The starting design is a 68-residue minibinder, modelled with its first strand paired against a strand of 4-aminobutyrate aminotransferase from Burkholderiales, and with its sheet and helix covering the neighbouring surface. All structures and binding effects described here come from computation, not experiment.

Target sequence, possibly one domain of the enzyme: MAVLTVLDIIKDEGLLARATAIGERMRERLRGLAKQHHVIADVRGLGAMTGLELSTEGDLHRPATDLAAALKTEAAKRGLIILTCGNYNNIIRMMPPLTIEDAVLDEGLEIIEQSLVAAMQAQH

Starting binder: MIVQRDGKPINAYILLIPNDDGDYDEYEAYAYLDPDDGDIKYVLRNVRTGKETFLTEQEFADILLKYN

Predicted structure:
Amino acid sequence: MAVLTVLDIIKDEGLLARATAIGERMRERLRGLAKQHHVIADVRGLGAMTGLELSTEGDLHRPATDLAAALKTEAAKRGLIILTCGNYNNIIRMMPPLTIEDAVLDEGLEIIEQSLVAAMQAQH
Amino acid sequence: MIVQRDGKPINAYILLIPNDDGDYDEYEAYAYLDPDDGDIKYVLRNVRTGKETFLTEQEFADILLKYN
Repeated sequence: MAVLTVLDIIKDEGLLARATAIGERMRERLRGLAKQHHVIADVRGLGAMTGLELSTEGDLHRPATDLAAALKTEAAKRGLIILTCGNYNNIIRMMPPLTIEDAVLDEGLEIIEQSLVAAMQAQH
Repeated sequence: MIVQRDGKPINAYILLIPNDDGDYDEYEAYAYLDPDDGDIKYVLRNVRTGKETFLTEQEFADILLKYN
């Protein structure tokens, strides 16, 4: 059992606050994107972990597995590596390291937007 | 979420994975797009030894979920 010091407690509280700030920044940007693109069925998360669920034509019964794969490919071309998850691999799981700089986080979010647009065009 | 610059990752995950001695080994988890074959490679690097283990995407995702 590790003995926590006052410095350890302060570091832990700072990391929790950072995880919250990262997650709020991500989900705010992604929820804005969801208003523009109905293929984004849900934006959810806790702390820094954020899930972006993709569906065919919004809330239809068809998870957008092919769109998620295309998004991953288009993002990789633009310098962003993301993961898919879910029973149908239609959920983009984004959990940046807590040490990520805001500018790098913002760059990643911009790539998500550009890549989603490109992926939707490829599915046309 | 790993951002690349000039084909190299500019961020990574730092993971503390328990070892048999009741302590933790430190690992760096990162990924990159391999220009030679166009595939994404997922890597777990032991920070102390420098040994790299290549993982499948699912193994990489599982490790991040478990230890990050």

The binder's Ile2 and Gln4 make backbone hydrogen bonds to the target's Ile81 and Gly79, while its Met1 lies among target residues Leu80, Pro96, Leu105 and Gly108. Binder Tyr13 covers the target's loop from Met95 to Pro97. Salt bridges join binder Arg5 to target Glu107 and binder Glu57 to target Lys72. This design is the current lead until a variant improves on it.

The first variant, I40L in the binder's fourth strand, leaves predicted binding unchanged. Isoleucine touches the target's Ala76 and Ile81, whereas leucine keeps only Ile81, which binder Ile2 now also contacts. Either hydrophobic shape seems acceptable, and Ile40 stays.

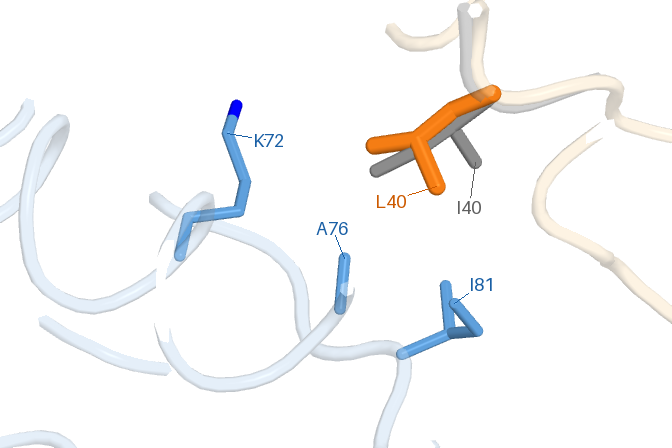
I40L beside target Lys72, Ala76 and Ile81, with the old side chain in gray, the new one in orange and target residues in blue. In every panel, a dashed line is a polar contact in that particular model; only those that persist from model to model count as bonds in the text.

E57D, in the binder's helix, is predicted to be harmless. The shorter acid keeps the salt bridge to target Lys72 but loses contact with Leu83, so that extra reach appears dispensable. With nothing gained, Glu57 remains.

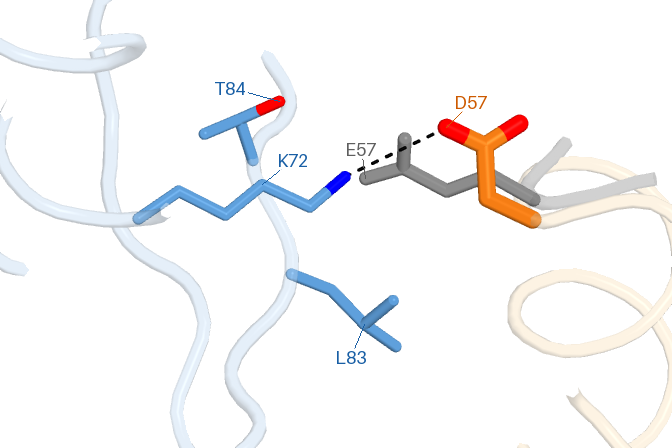
E57D with target Lys72, Leu83 and Thr84.

With R5A/N68S, which alters an early loop and the C-terminus, predicted binding is about the same. Ala5 gives up the salt bridge to target Glu107, and Ser68 only brushes the target's Met95, where asparagine rested against it. Neither interaction looks essential, although the pair is tested together and is not kept.

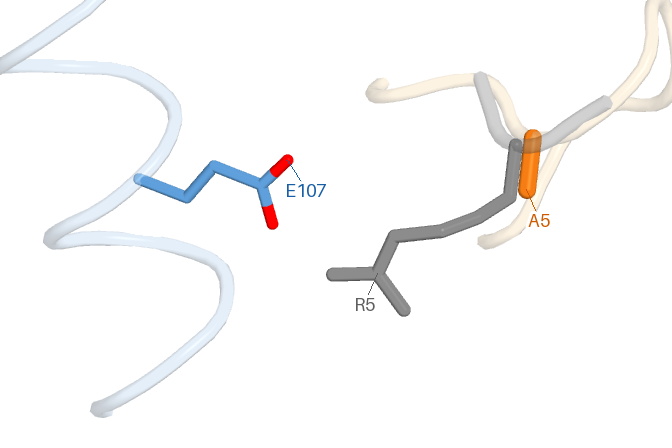
R5A and target Glu107.

Y42H/L64V, in the fourth strand and the helix, also makes no real difference to predicted binding. Tyr42 grazes target Ile81 and Leu83, and Leu64 grazes Leu83 and Met95. Their smaller replacements retain only faint contact with Leu83 and Met95 respectively, so there was probably little to lose.

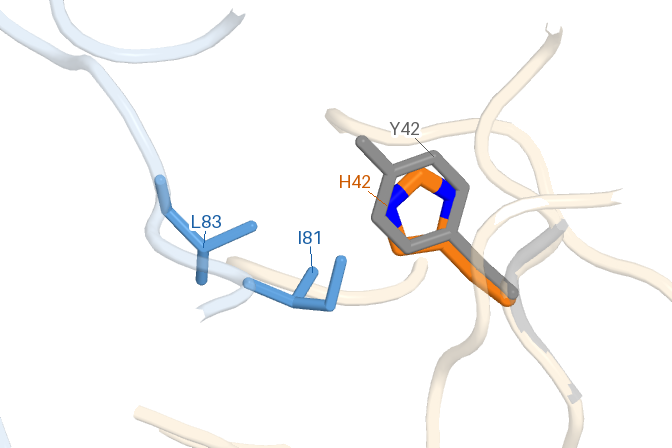
Y42H near target Ile81 and Leu83.

A12V, in the loop before the second strand, is predicted to be neutral. Alanine skims target Pro97, and valine skims both Pro97 and Thr99. Binder Val3 picks up a contact with target Glu107, but the lead stays as it is.

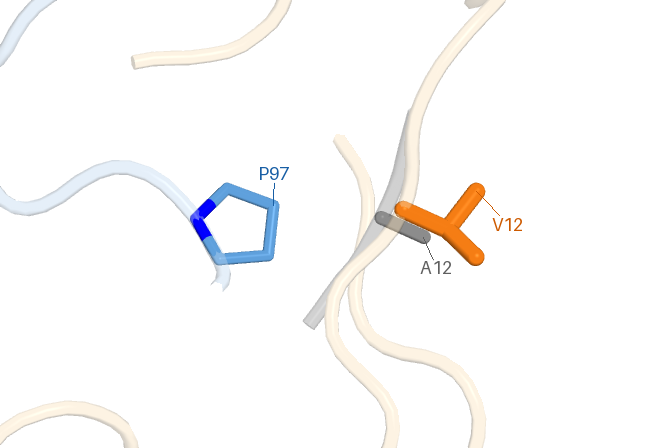
A12V next to target Pro97.

N68Q is predicted to bind better. The terminal asparagine rests against target Met95 alone, while glutamine lightly touches the whole stretch from Met95 to Leu98. An extra methylene may bring the amide within reach of this loop's backbone, though such faint contacts do not establish the reason. This variant becomes the current lead.

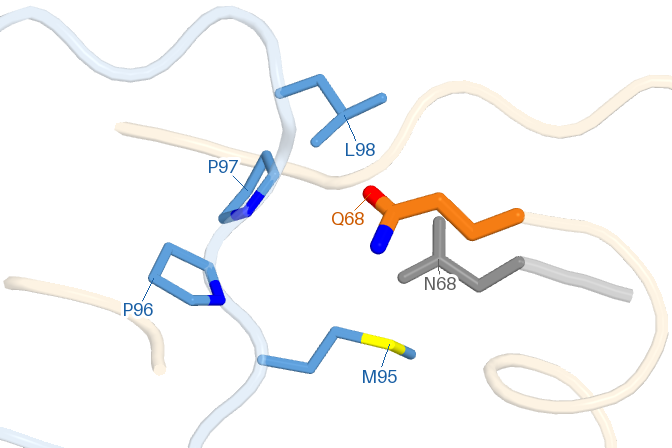
N68Q along target Met95, Pro96, Pro97 and Leu98.

Q68Y, at the same position, is predicted to bind worse. Tyrosine makes firmer contact than glutamine with target Met95, Pro97 and Leu98, and hydrogen bonds to the Leu98 backbone. Elsewhere, binder Asn11 gains target Pro97, but binder Leu65 loses target Met49. Fitting the ring may come at the expense of the helix's own packing, so Gln68 stays.

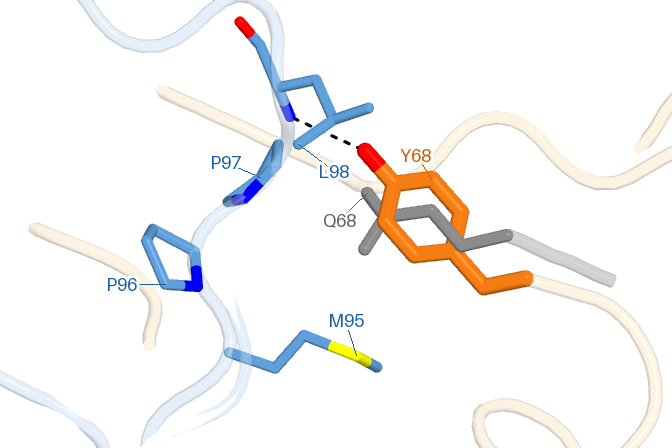
Q68Y beside the target loop from Met95 to Leu98.

Predicted binding is unchanged by A12E. Like alanine, glutamate hardly reaches target Pro97 and Thr99, and its charge finds no partner. That fits a position on the rim of the interface.

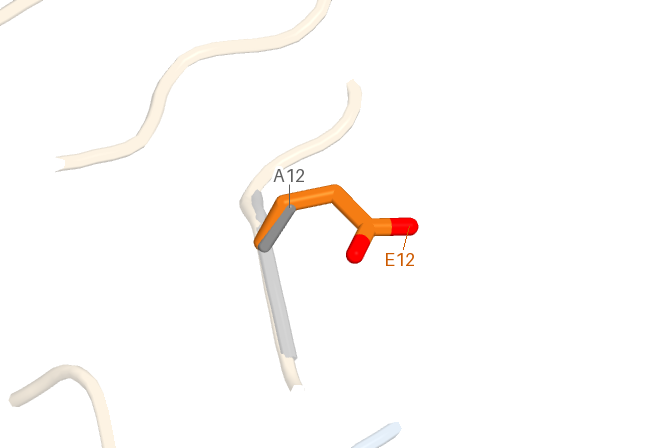
A12E, with no target residue close enough to be drawn.

Y13I, in the second strand, is predicted to be harmless. Tyrosine covers target Met95, Pro96 and Pro97 and hydrogen bonds to the Met95 backbone, whereas isoleucine has no lasting contact. Binder Gln4 and Ile40 also lose target Ile81. In exchange, binder Leu33, Ile40 and Glu57 gain target Lys77, Lys72 and Thr84 respectively, which suggests a small compensating shift. The lead retains Tyr13.

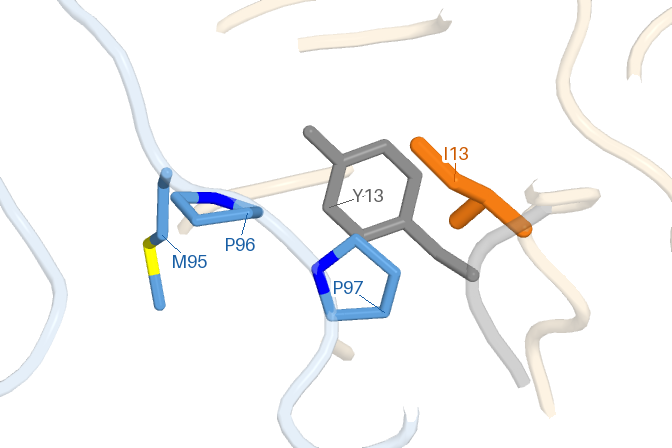
Y13I with target Met95, Pro96 and Pro97.

L65M/Q68N is predicted to destabilize the complex. In the helix, Leu65 contacts target Met49 and Arg93, and methionine trades Arg93 for Met95. Asn68 retreats to a light touch on Met95, and binder Ile40 gains target Lys72. Undoing the earlier glutamine substitution could account for the loss, leaving the effect of Met65 unknown. Both are dropped.

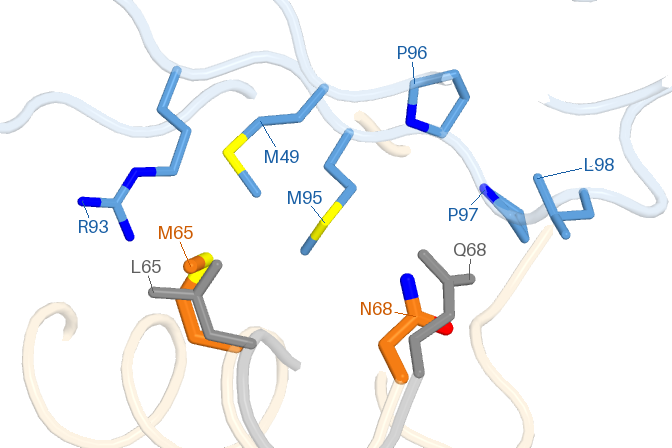
L65M/Q68N with target Met49, Arg93 and the loop from Met95 to Leu98.

M1Y/Q4I, in the first strand and the loop after it, improves predicted binding. Tyr1 keeps all of methionine's partners and adds the target's Met26, Met94 and Ile100. It also hydrogen bonds to the backbone of target Leu105 and Leu109, and pairs through its own backbone with Ile81. A ring tipped with a hydroxyl plausibly suits this hydrophobic pocket lined by helix backbone.

Ile4 preserves glutamine's backbone bond to target Gly79 and its contacts with Gly79 and Ile81. Elsewhere, binder Leu33 loses target Ala76 and binder Phe60 loses target Leu83. The contacts point toward Tyr1, but this variant cannot separate the substitutions. Both enter the current lead.

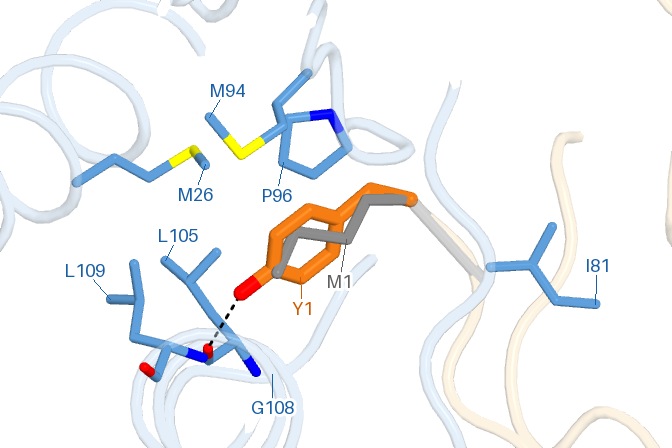
M1Y among target Met26, Ile81, Met94, Pro96, Leu105, Gly108 and Leu109.

V3Q/A12F is predicted to bind far worse. In the first strand, Val3 lies against target Val104 and Glu107. Glutamine instead contacts Leu80 and Val104 and hydrogen bonds to the Val104 backbone, while binder Ile10 loses Val104. Phe12, like alanine, merely skims target Pro97 and Thr99. These contacts do not explain so large a drop, and either substitution could be responsible. Neither is kept.

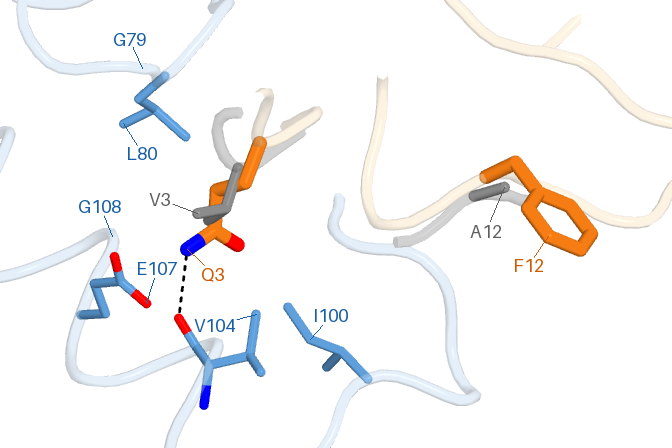
V3Q/A12F, with target residues including Leu80, Val104 and Glu107.

I10M/Q68M, both in loops, reduces predicted binding. Met10 keeps isoleucine's contact with target Val104. In the current lead, Gln68 hydrogen bonds to the backbone of target Pro96 and Leu98, which methionine's side chain cannot do; it settles against Met95 instead. Binder Tyr13 loses target Pro96, Glu57 loses target Leu83, and Ala61 loses a backbone bond to target Arg93. The missing amide is a plausible cause, though Met10 may contribute. The lead stands.

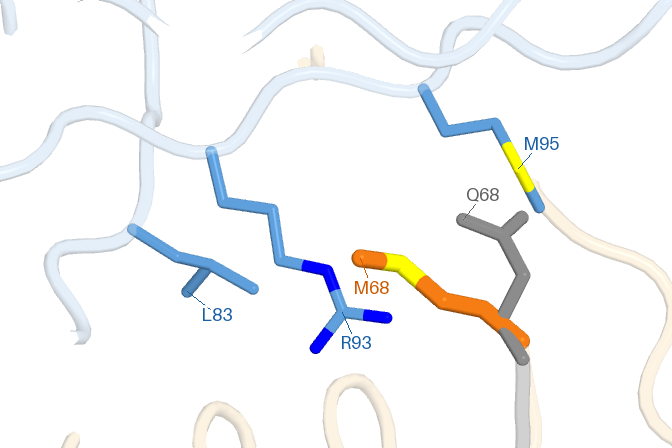
Q68M with target Leu83, Arg93 and Met95, the old binder laid onto the new pose.

L16Y, in the second strand, is predicted to be neutral. Neither residue makes a persistent contact with the target, so the added ring has nothing evident to contribute. Leu16 stays.

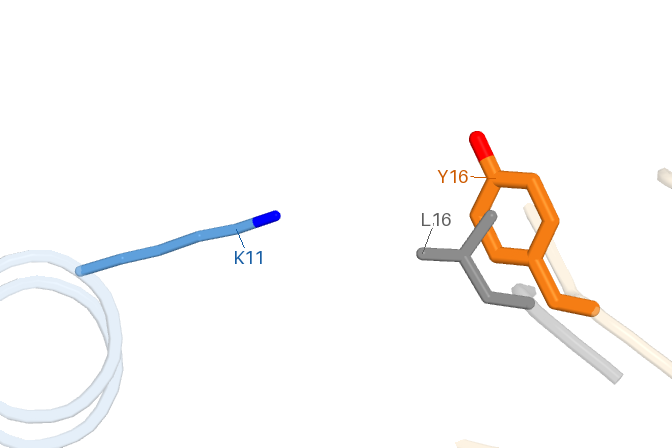
L16Y and target Lys11.

A12V, now in the background containing Tyr1, again leaves predicted binding unchanged. Both side chains only graze target Pro97 and Thr99. Neighbouring binder Asn11 gains contact with Pro97, without a predicted benefit, and Ala12 remains.

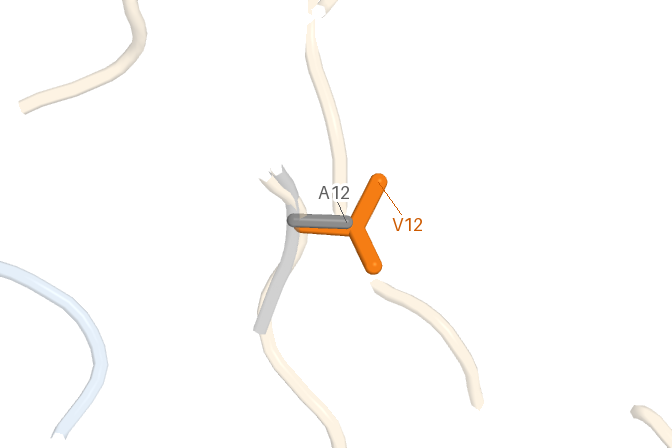
A12V, with no target residue near enough to appear.

Y1L is predicted to destabilize the complex severely. Of tyrosine's many partners, leucine retains only target Leu80 and Pro96. The hydrogen bonds to target Ile81, Leu105 and Leu109 disappear, and binder Val3 loses target Glu107. This isolated substitution suggests that hydrophobicity alone is not enough in the pocket, although it cannot distinguish the value of the ring from that of the hydroxyl. Tyr1 stays.

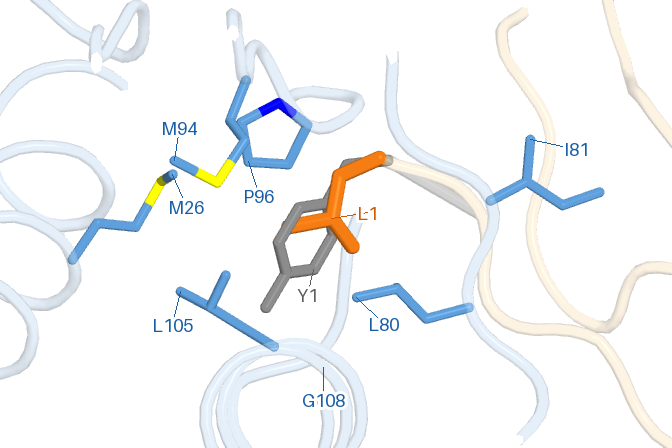
Y1L with target Met26, Leu80, Ile81, Met94, Pro96, Leu105 and Gly108.

V3N is predicted to be helpful. Asparagine keeps valine's contact with target Val104, gives up Glu107 and adds a hydrogen bond to the Val104 backbone. Binder Phe60 regains target Leu83, while binder Ile10 loses Val104. Glutamine made a bond to the same backbone in a much poorer variant, so either the shorter amide fits better or Phe12 caused that earlier loss. Asn3 is carried forward.

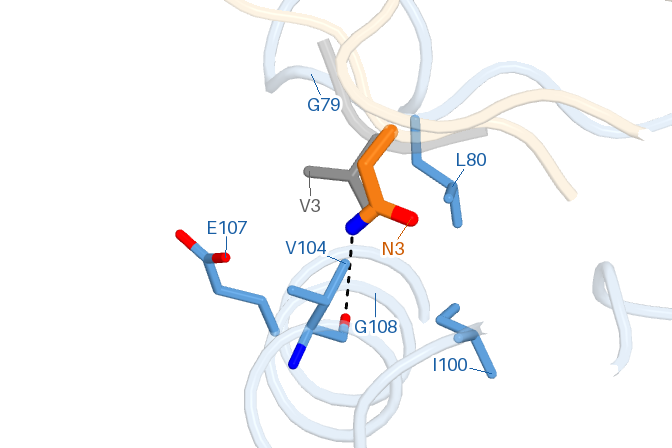
V3N with target residues including Leu80, Val104 and Glu107.

That makes the best design M1Y/V3N/Q4I/N68Q relative to the start. It is predicted to bind far better than the starting design, and its interface is modelled with confidence.

Final binder: YINIRDGKPINAYILLIPNDDGDYDEYEAYAYLDPDDGDIKYVLRNVRTGKETFLTEQEFADILLKYQ

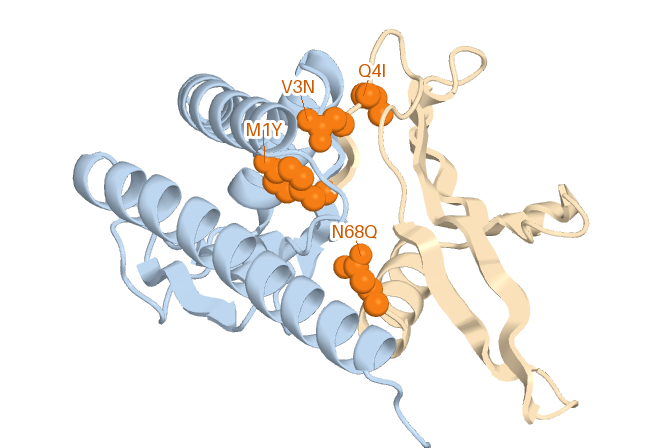
The final complex, with the target in pale blue, the binder in pale orange and the substituted side chains as orange spheres.

For this target, the predictions favor a tyrosine at binder position 1, filling the pocket around target Met26, Leu80, Met94 and Leu105 and bonding to the helix backbone. Next to it, binder positions 2 and 4 pair through their backbones with target Ile81 and Gly79, and position 3 does best with a short amide against target Val104. At the other end, glutamine is favored at binder position 68, where it reaches the backbone of the target's Pro96 loop. Hydrophobic binder residues at 40, 60 and 65 cover target Ile81, Leu83 and Met49, though their individual importance is not established.

The predictions argue against leucine at position 1 and against asparagine or tyrosine in place of Gln68. They also disfavor the combinations V3Q/A12F and I10M/Q68M. Single substitutions at binder positions 12, 13, 16, 40 and 57 bring no predicted gain, and the Arg5 salt bridge appears optional. Extra contact alone is a poor guide here: the favored side chains tend to combine a good fit with a hydrogen bond to the target's backbone.